# Substitutions in a minibinder against a DUF4286 family protein

The target was a DUF4286 family protein from Duncaniella, or possibly one domain of it.

Target sequence: MTILNTTYYVHETVDAEFRRWVTDVYFPSALNIGGLVKPVFARISMPPQEGMSGYAVQLMAENKETAELWHDNHAADLRAKLSGLMGEKMLFFTTYMEILNP

Starting binder: MSAKKREALAAIERYRKKVERLAKSGKISPKELARRQFQVQILTASADEDLGDKGYVSVRAIATLWFAN

Folding the sequences together gives this model.
């Protein structure tokens, strides 16, 4: 299985709104589209700047190709309203990680 | 490439060069240097996404802020 991970760094002033978006909009919408399972929402311990928080927002796909297609087809649309609201207060990027557990 | 993406990449490059100068100066602690190198990494990774113009304006703004501090 492959982890579709998006890392977000957000200013403290929008932190609560970002966290609500992840739980109330992103995860429900992503699960409804299909192809992804097992959401993980974690705070990153090392912030890039005082007054910012980092988050790992993860879902699992059968393989990397599935994760990439899902991301390419859906991620920008789901984030479009959030990006407009956050403006200069949010950075994000996506990485793919293969699960190596037997 | 959009004009906003070019502006964001230019702002990141300007900060990357500042961080490189700080590293060569020896006047910055290893911990603070690592933090700034990490900042350049995350800006670069973010600019590699298909963000649209508003996203690239955001990257430019944050890169400019970090350069100034």
């Amino acid at each position: 299985m492959t982890i579709l991970n998006t890392t977000y760094y957000v200013h403290e002033t929008v932190d609560a709104e970002f966290r609500r978006w992840v739980t109330d909009v992103y995860f429900p919408s992503a699960l409804n589209i299909g192809g992804l399972v097992k959401p993980v929402f974690a705070r990153i311990s090392m912030p890039p700047q005082e007054g910012m928080s980092g988050y790992a927002v993860q879902l699992m796909a059968e393989n990397k190709e599935t994760a990439e297609l899902w991301h390419d087809n859906h991620a920008a649309d789901l984030r479009a309203k959030l990006s407009g609201l956050m403006g200069e207060k949010m950075l994000f990027f996506t990485t793919y990680m293969e699960i190596l557990n037997p | 490439m959009s004009a906003k993406k070019r502006e964001a990449l230019a702002a990141i490059e300007r900060y990357r060069k500042k961080v490189e100068r700080l590293a060569k100066s020896g006047k910055i602690s290893p911990k603070e240097l690592a933090r700034r190198q990490f900042q350049v990494q995350i800006l670069t990774a973010s600019a590699d996404e298909d963000l649209g113009d508003k996203g690239y304006v955001s990257v430019r703004a944050i890169a400019t802020l970090w350069f100034a501090n």

All structures, and the effect of every substitution, were computed rather than measured.

## Step 1: F38→W/L43→I/S46→V

In the binder's second helix, F38 lay against target P48 and L43 against target L91, while S46 touched L91 and hydrogen-bonded to the target's F92 backbone. In silico, the substitutions sharply lowered affinity, and the starting design remained the baseline. No reliable pose emerged. Valine lacks serine's hydroxyl, and β-branched residues suit helices poorly, so either may have contributed.

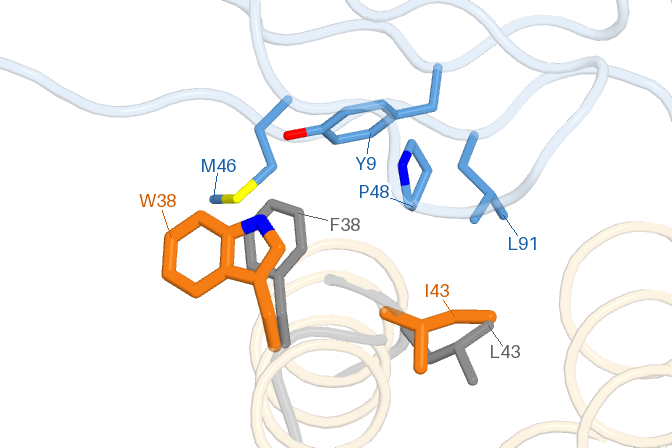
F38→W/L43→I overlaid on the baseline pose near target Y9, M46, P48 and L91, with old side chains gray, new ones orange and target residues blue. Only one of the repeated predictions is pictured each time, with dashes for its possible hydrogen bonds; a bond that most other predictions lack is treated as absent in the text.

## Step 2: R14→Q/A45→G/L65→R

Binder A45, in helix 2, rested on target F93, while R14 (helix 1) and L65 (helix 3) had no persistent contact. Adding these substitutions made predicted binding tighter, and the variant became the baseline.

R65 formed a salt bridge with target E88, and binder E49 gained another with target R79. Q14 stayed clear and G45 only grazed target F92 and F93. The new charge pairs probably outweighed the losses, which included binder L43's packing on target L91.

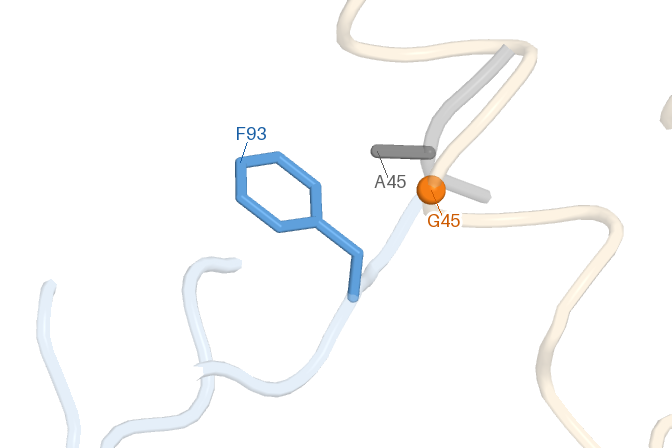
A45→G beside target F93.

## Step 3: Q39→N/R65→S

Binder Q39, in helix 2, hydrogen-bonded to the target's P48 backbone, and R65 paired with target E88. Under these substitutions, computed affinity moved far downward, so the baseline stood. N39 hardly reached P48, S65 had no lasting partner, and binder F38 also came off P48. Both replacements were probably too short, and serine also lacked the charge.

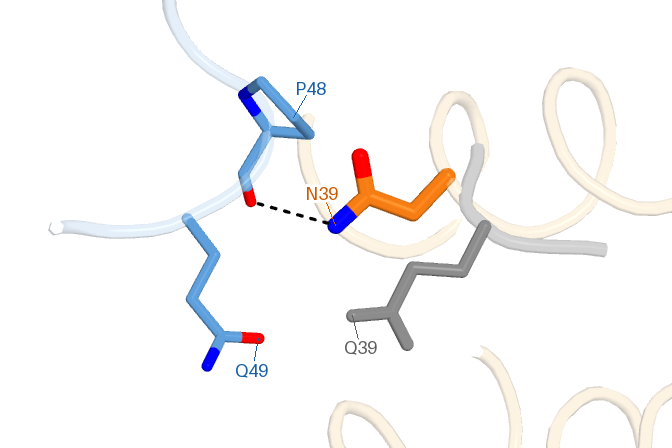
Q39→N beside target P48 and Q49.

## Step 4: A61→P/R65→Y

Both helix 3 residues met target E88, A61 by packing and R65 through its salt bridge. The substitutions yielded a binder predicted to grip much less firmly than the baseline, which was kept. The complex could not be modelled with confidence. Proline may have disrupted the helix, and tyrosine offered no positive charge.

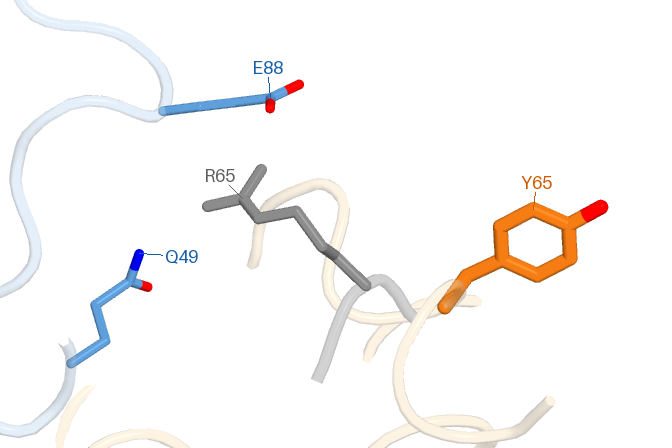
R65→Y overlaid on the baseline pose near target Q49 and E88.

## Step 5: F38→Y/L51→V

Binder F38 now packed against target Y9 and P48, and L51, in the loop after helix 2, against target F92. In silico, the pair reduced affinity greatly and was dropped.

Y38 kept its packing, reached target M46, and hydrogen-bonded to Y9 and the M46 backbone. V51 still touched F92. However, binder I42 left target L91 and F93, and binder I62 left target E88, suggesting that the local gains cost fit elsewhere.

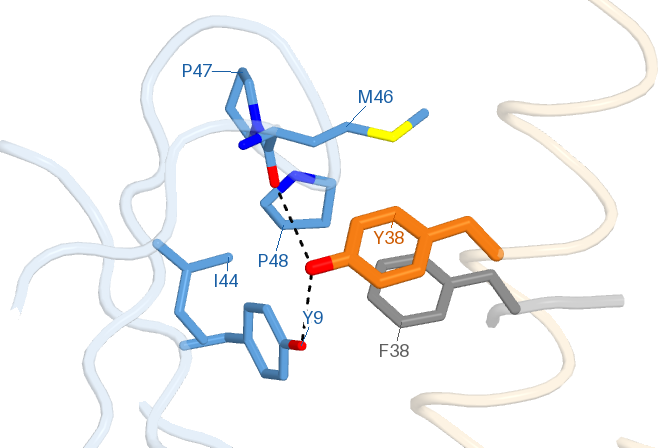
F38→Y among target Y9, M46, P47 and P48.

## Step 6: D50→I/G55→Q/W66→L

Binder loop residue D50 brushed target A76. In helix 3, G55 had no regular contact, while W66 covered target P48, Q49 and L91 and hydrogen-bonded to Q49. Adding these substitutions made predicted binding far weaker, leaving the baseline unchanged. No dependable pose was found. Losing tryptophan's broad ring and hydrogen-bond donor was a plausible cause, though it was not tested alone.

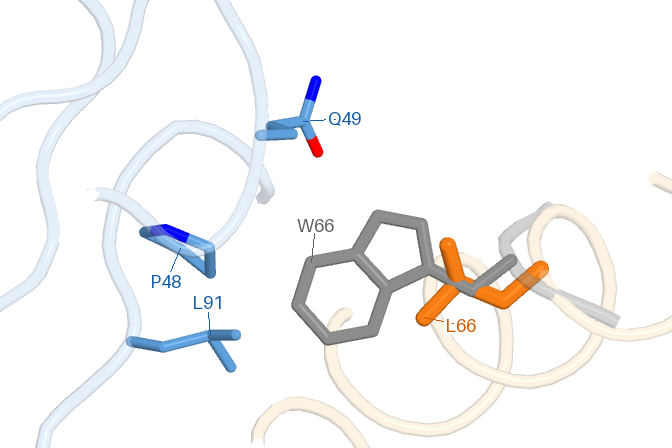
W66→L overlaid on the baseline pose near target P48, Q49 and L91.

## Step 7: R60→A/F67→K

Neither of these helix 3 residues was in sustained contact with the target. Under the substitutions, modelled affinity moved upward, and both entered the baseline. A60 and K67 also stayed off the target, so contacts did not explain the gain. An effect on the binder's own fold was possible, since both residues favor helices.

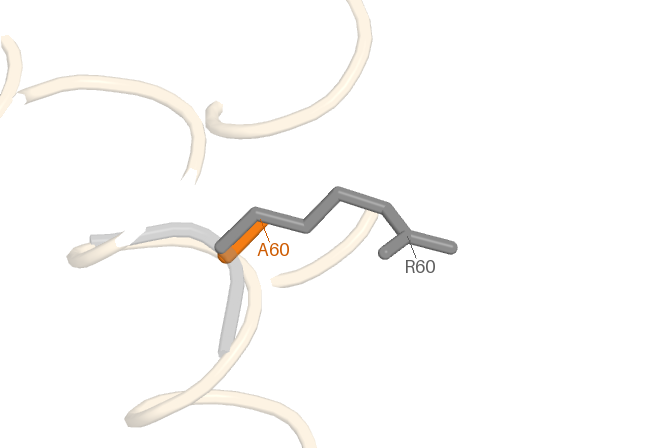
R60→A, with no target residue close enough to be drawn.

## Step 8: F38→M/R65→Q

Binder F38 sat against target Y9 and P48, and R65 bridged to target E88. The pair yielded a binder expected to hold the target much less firmly, and it was not retained. M38 preserved the packing and added target M46, but Q65 only skimmed E88. The lost charge pair was the clearest suspect, although the missing aromatic ring may also have mattered.

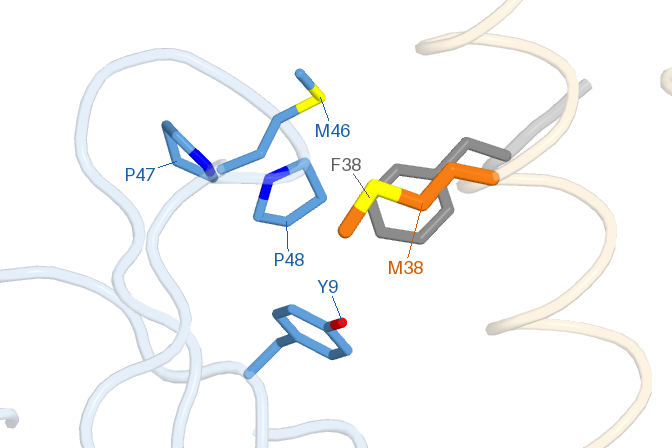
F38→M among target Y9, M46, P47 and P48.

## Step 9: F38→L/A61→P

Binder F38 contacted target Y9 and P48, and A61 lay against target E88. In silico, affinity fell steeply, and the baseline stayed. As in step 4, a variant carrying P61 had no trustworthy pose. That pointed to helix disruption by proline and left leucine's effect unresolved.

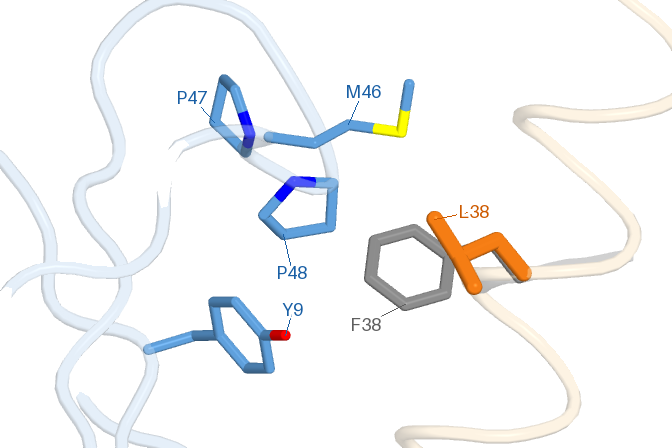
F38→L overlaid on the baseline pose near target Y9, M46, P47 and P48.

## Step 10: F38→Q/I42→M/L43→I

These helix 2 residues formed a hydrophobic patch, with F38 on target Y9 and P48, I42 on those plus L91 and F93, and L43 again on L91. Adding the substitutions made computed binding much weaker, and they were discarded. The binder's placement was uncertain. A polar glutamine and reshaped neighbors may have spoiled the fit to this largely nonpolar surface.

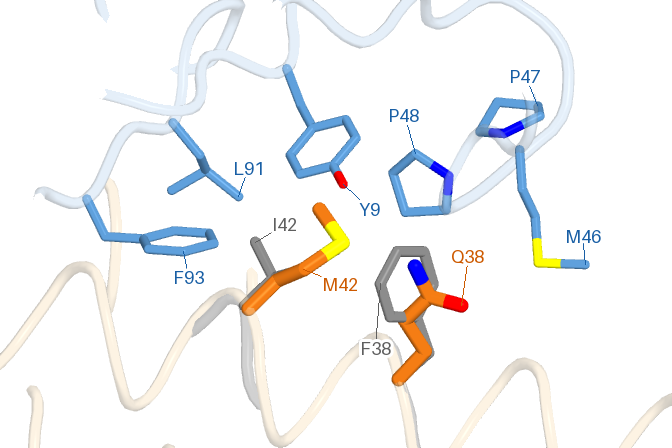
F38→Q/I42→M overlaid on the baseline pose near target Y9, P48, L91 and F93.

## Step 11: I42→V/G45→R

Binder I42 packed against target Y9, P48, L91 and F93, while G45, a helical turn away, scarcely touched target F92 and F93. Under this pair, predicted affinity rose, giving a new baseline.

R45 lay on F93 and hydrogen-bonded to target T95 and the T94 backbone. V42 gave up only P48. Binder Q39 gained a hydrogen bond to target Q49, while binder F38 left Y9. Arginine's long stem and polar tip probably suited this strand, though valine's share was not isolated.

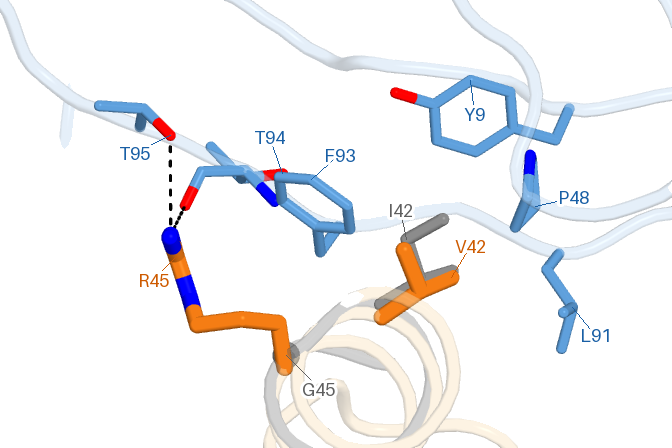
I42→V/G45→R beside target Y9, P48, L91, F93, T94 and T95.

## Step 12: V42→I/S58→A/R65→N

Binder V42 touched target Y9, L91 and F93, and in helix 3, S58 packed on target E88 while R65 paired with its charge. The substitutions yielded a binder predicted to grip less firmly, so the baseline held.

I42 traded F93 for target P48, A58 still met E88, and N65 had no stable contact. Binder Q39 lost its bond to target Q49. Removing the salt bridge again probably contributed.

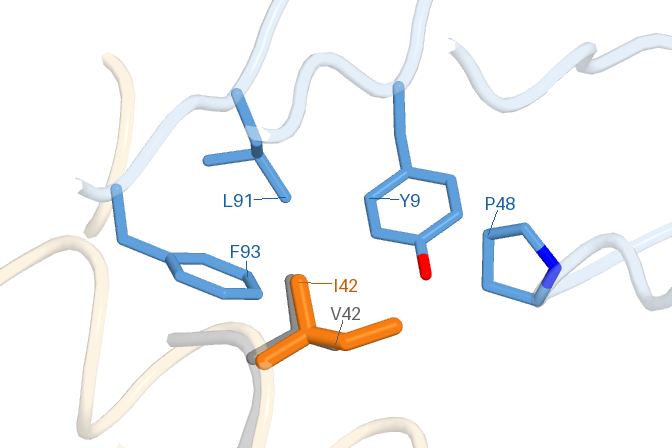
V42→I among target Y9, P48, L91 and F93.

## Step 13: F38→I/Q39→M/L51→K

Binder F38 and Q39 both packed on target P48, with Q39 also hydrogen-bonding to its backbone and to target Q49. Binder L51 rested on target F92. In silico, affinity dropped heavily, and nothing was carried forward.

I38 hardly met P48, M39 packed without hydrogen bonds, and K51 exchanged packing for a bond to the F92 backbone. Binder W66 left P48, and binder R45 lost the target's T94 backbone. A looser hold on the P48 loop was a likely factor.

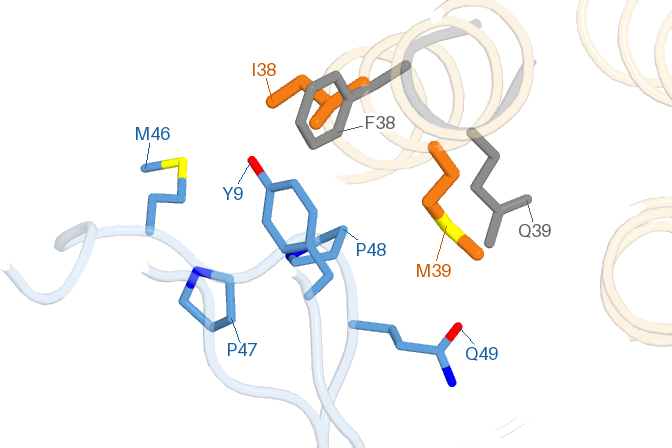
F38→I/Q39→M beside target Y9, M46, P48 and Q49.

## Step 14: R35→Q/Q39→D/V42→H

Along helix 2, R35 grazed target P48 and Q49, Q39 hydrogen-bonded to both, and V42 packed on target Y9, L91 and F93. Adding these substitutions made expected binding far weaker, and the baseline remained. No convincing pose resulted. Aspartate cannot normally donate a hydrogen bond to a backbone carbonyl, and histidine may have been too bulky and polar for valine's site.

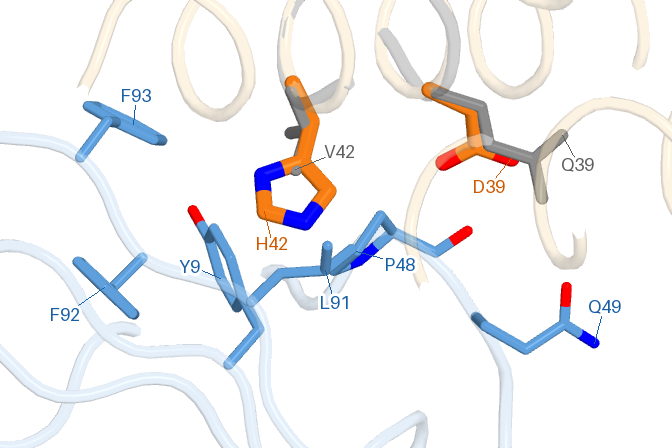
Q39→D/V42→H overlaid on the baseline pose near target Y9, P48, Q49, L91 and F93.

## Step 15: L43→K/S46→I/V59→S

Binder L43 packed on target L91, V59 in helix 3 lightly touched it, and S46 hydrogen-bonded to the target's F92 backbone. Under the substitutions, computed affinity moved sharply downward, and they were set aside. The pose was unreliable. Polar groups beside L91 may have been unfavorable, and, as in step 1, position 46 had lost its hydroxyl.

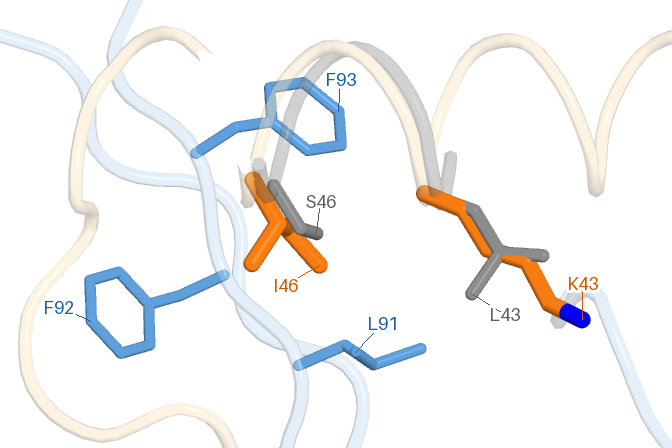
L43→K/S46→I overlaid on the baseline pose near target L91, F92 and F93.

## Step 16: Q39→H/S58→T

Binder Q39 packed on target P48 and hydrogen-bonded to its backbone and to target Q49, while S58 touched target E88. The pair yielded a binder modelled to grip far less firmly, and the baseline was retained.

Both new residues reproduced the old contacts, and binder R35 gained a bond to Q49. However, binder W66 lost its own bond to Q49, and binder V42 left target L91. These shifts did not readily explain so large a drop.

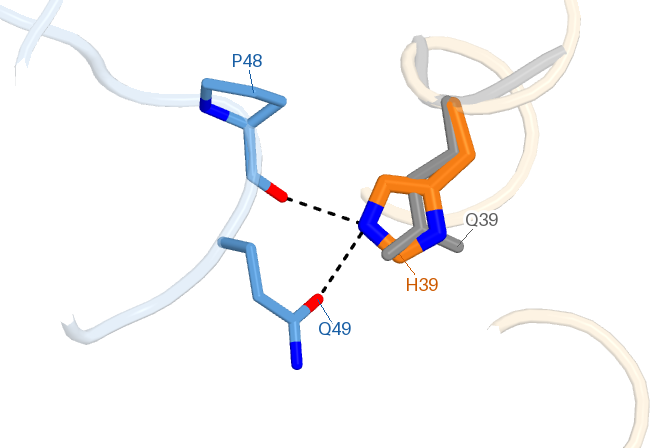
Q39→H beside target P48 and Q49.

## Step 17: R45→K/E49→F

Binder R45 packed on target F93 and hydrogen-bonded to T95 and the T94 backbone. Binder loop residue E49 paired with target R79, hydrogen-bonded to H71 and T94, and packed on F92 and F93. In silico, the substitutions cut affinity severely, and the baseline stood. No credible pose remained. Phenylalanine could not replace glutamate's polar network, probably a greater loss than exchanging arginine for lysine.

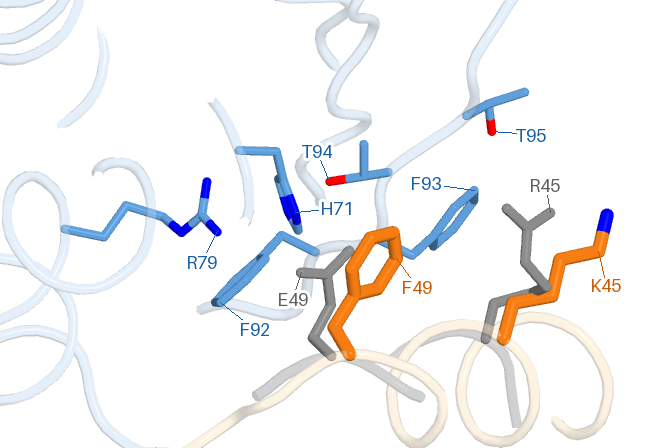
R45→K/E49→F overlaid on the baseline pose near target H71, R79, F93, T94 and T95.

## The resulting design and the target's preferences

The best design came from step 11 and carried R14→Q/I42→V/A45→R/R60→A/L65→R/F67→K. Its interface was confidently modelled, and it was predicted to bind far more tightly than the start.

Final binder: MSAKKREALAAIEQYRKKVERLAKSGKISPKELARRQFQVQVLTRSADEDLGDKGYVSVAAIATRWKAN

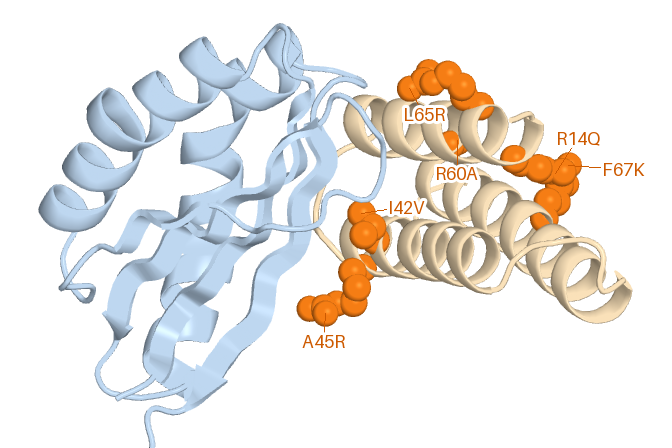
The final complex, with the target pale blue, the binder pale orange and side chains that differ from the start as orange spheres.

The predictions favored a hydrophobic center on target Y9, P48, L91 and F93, met by phenylalanine at binder position 38, compact aliphatic residues at 42, 43 and 62, and tryptophan at 66. Binder L51 covered target F92, and the small S58 and A61 sat against target E88.

Around that center, they favored binder Q39 for the target's P48–Q49 loop, and S46 and R45 for hydrogen bonds along the target's F92–T95 strand. Charges were best complemented, with binder E49 facing target R79 and binder R65 facing target E88.

The predictions argued against proline at binder position 61, neutral replacements for R65, nonpolar residues at 46 or 49, and polar ones in the hydrophobic center. Every variant that replaced F38 or Q39 also fared much worse, even when local contacts survived. Because substitutions were always made in groups, these preferences remained inferences.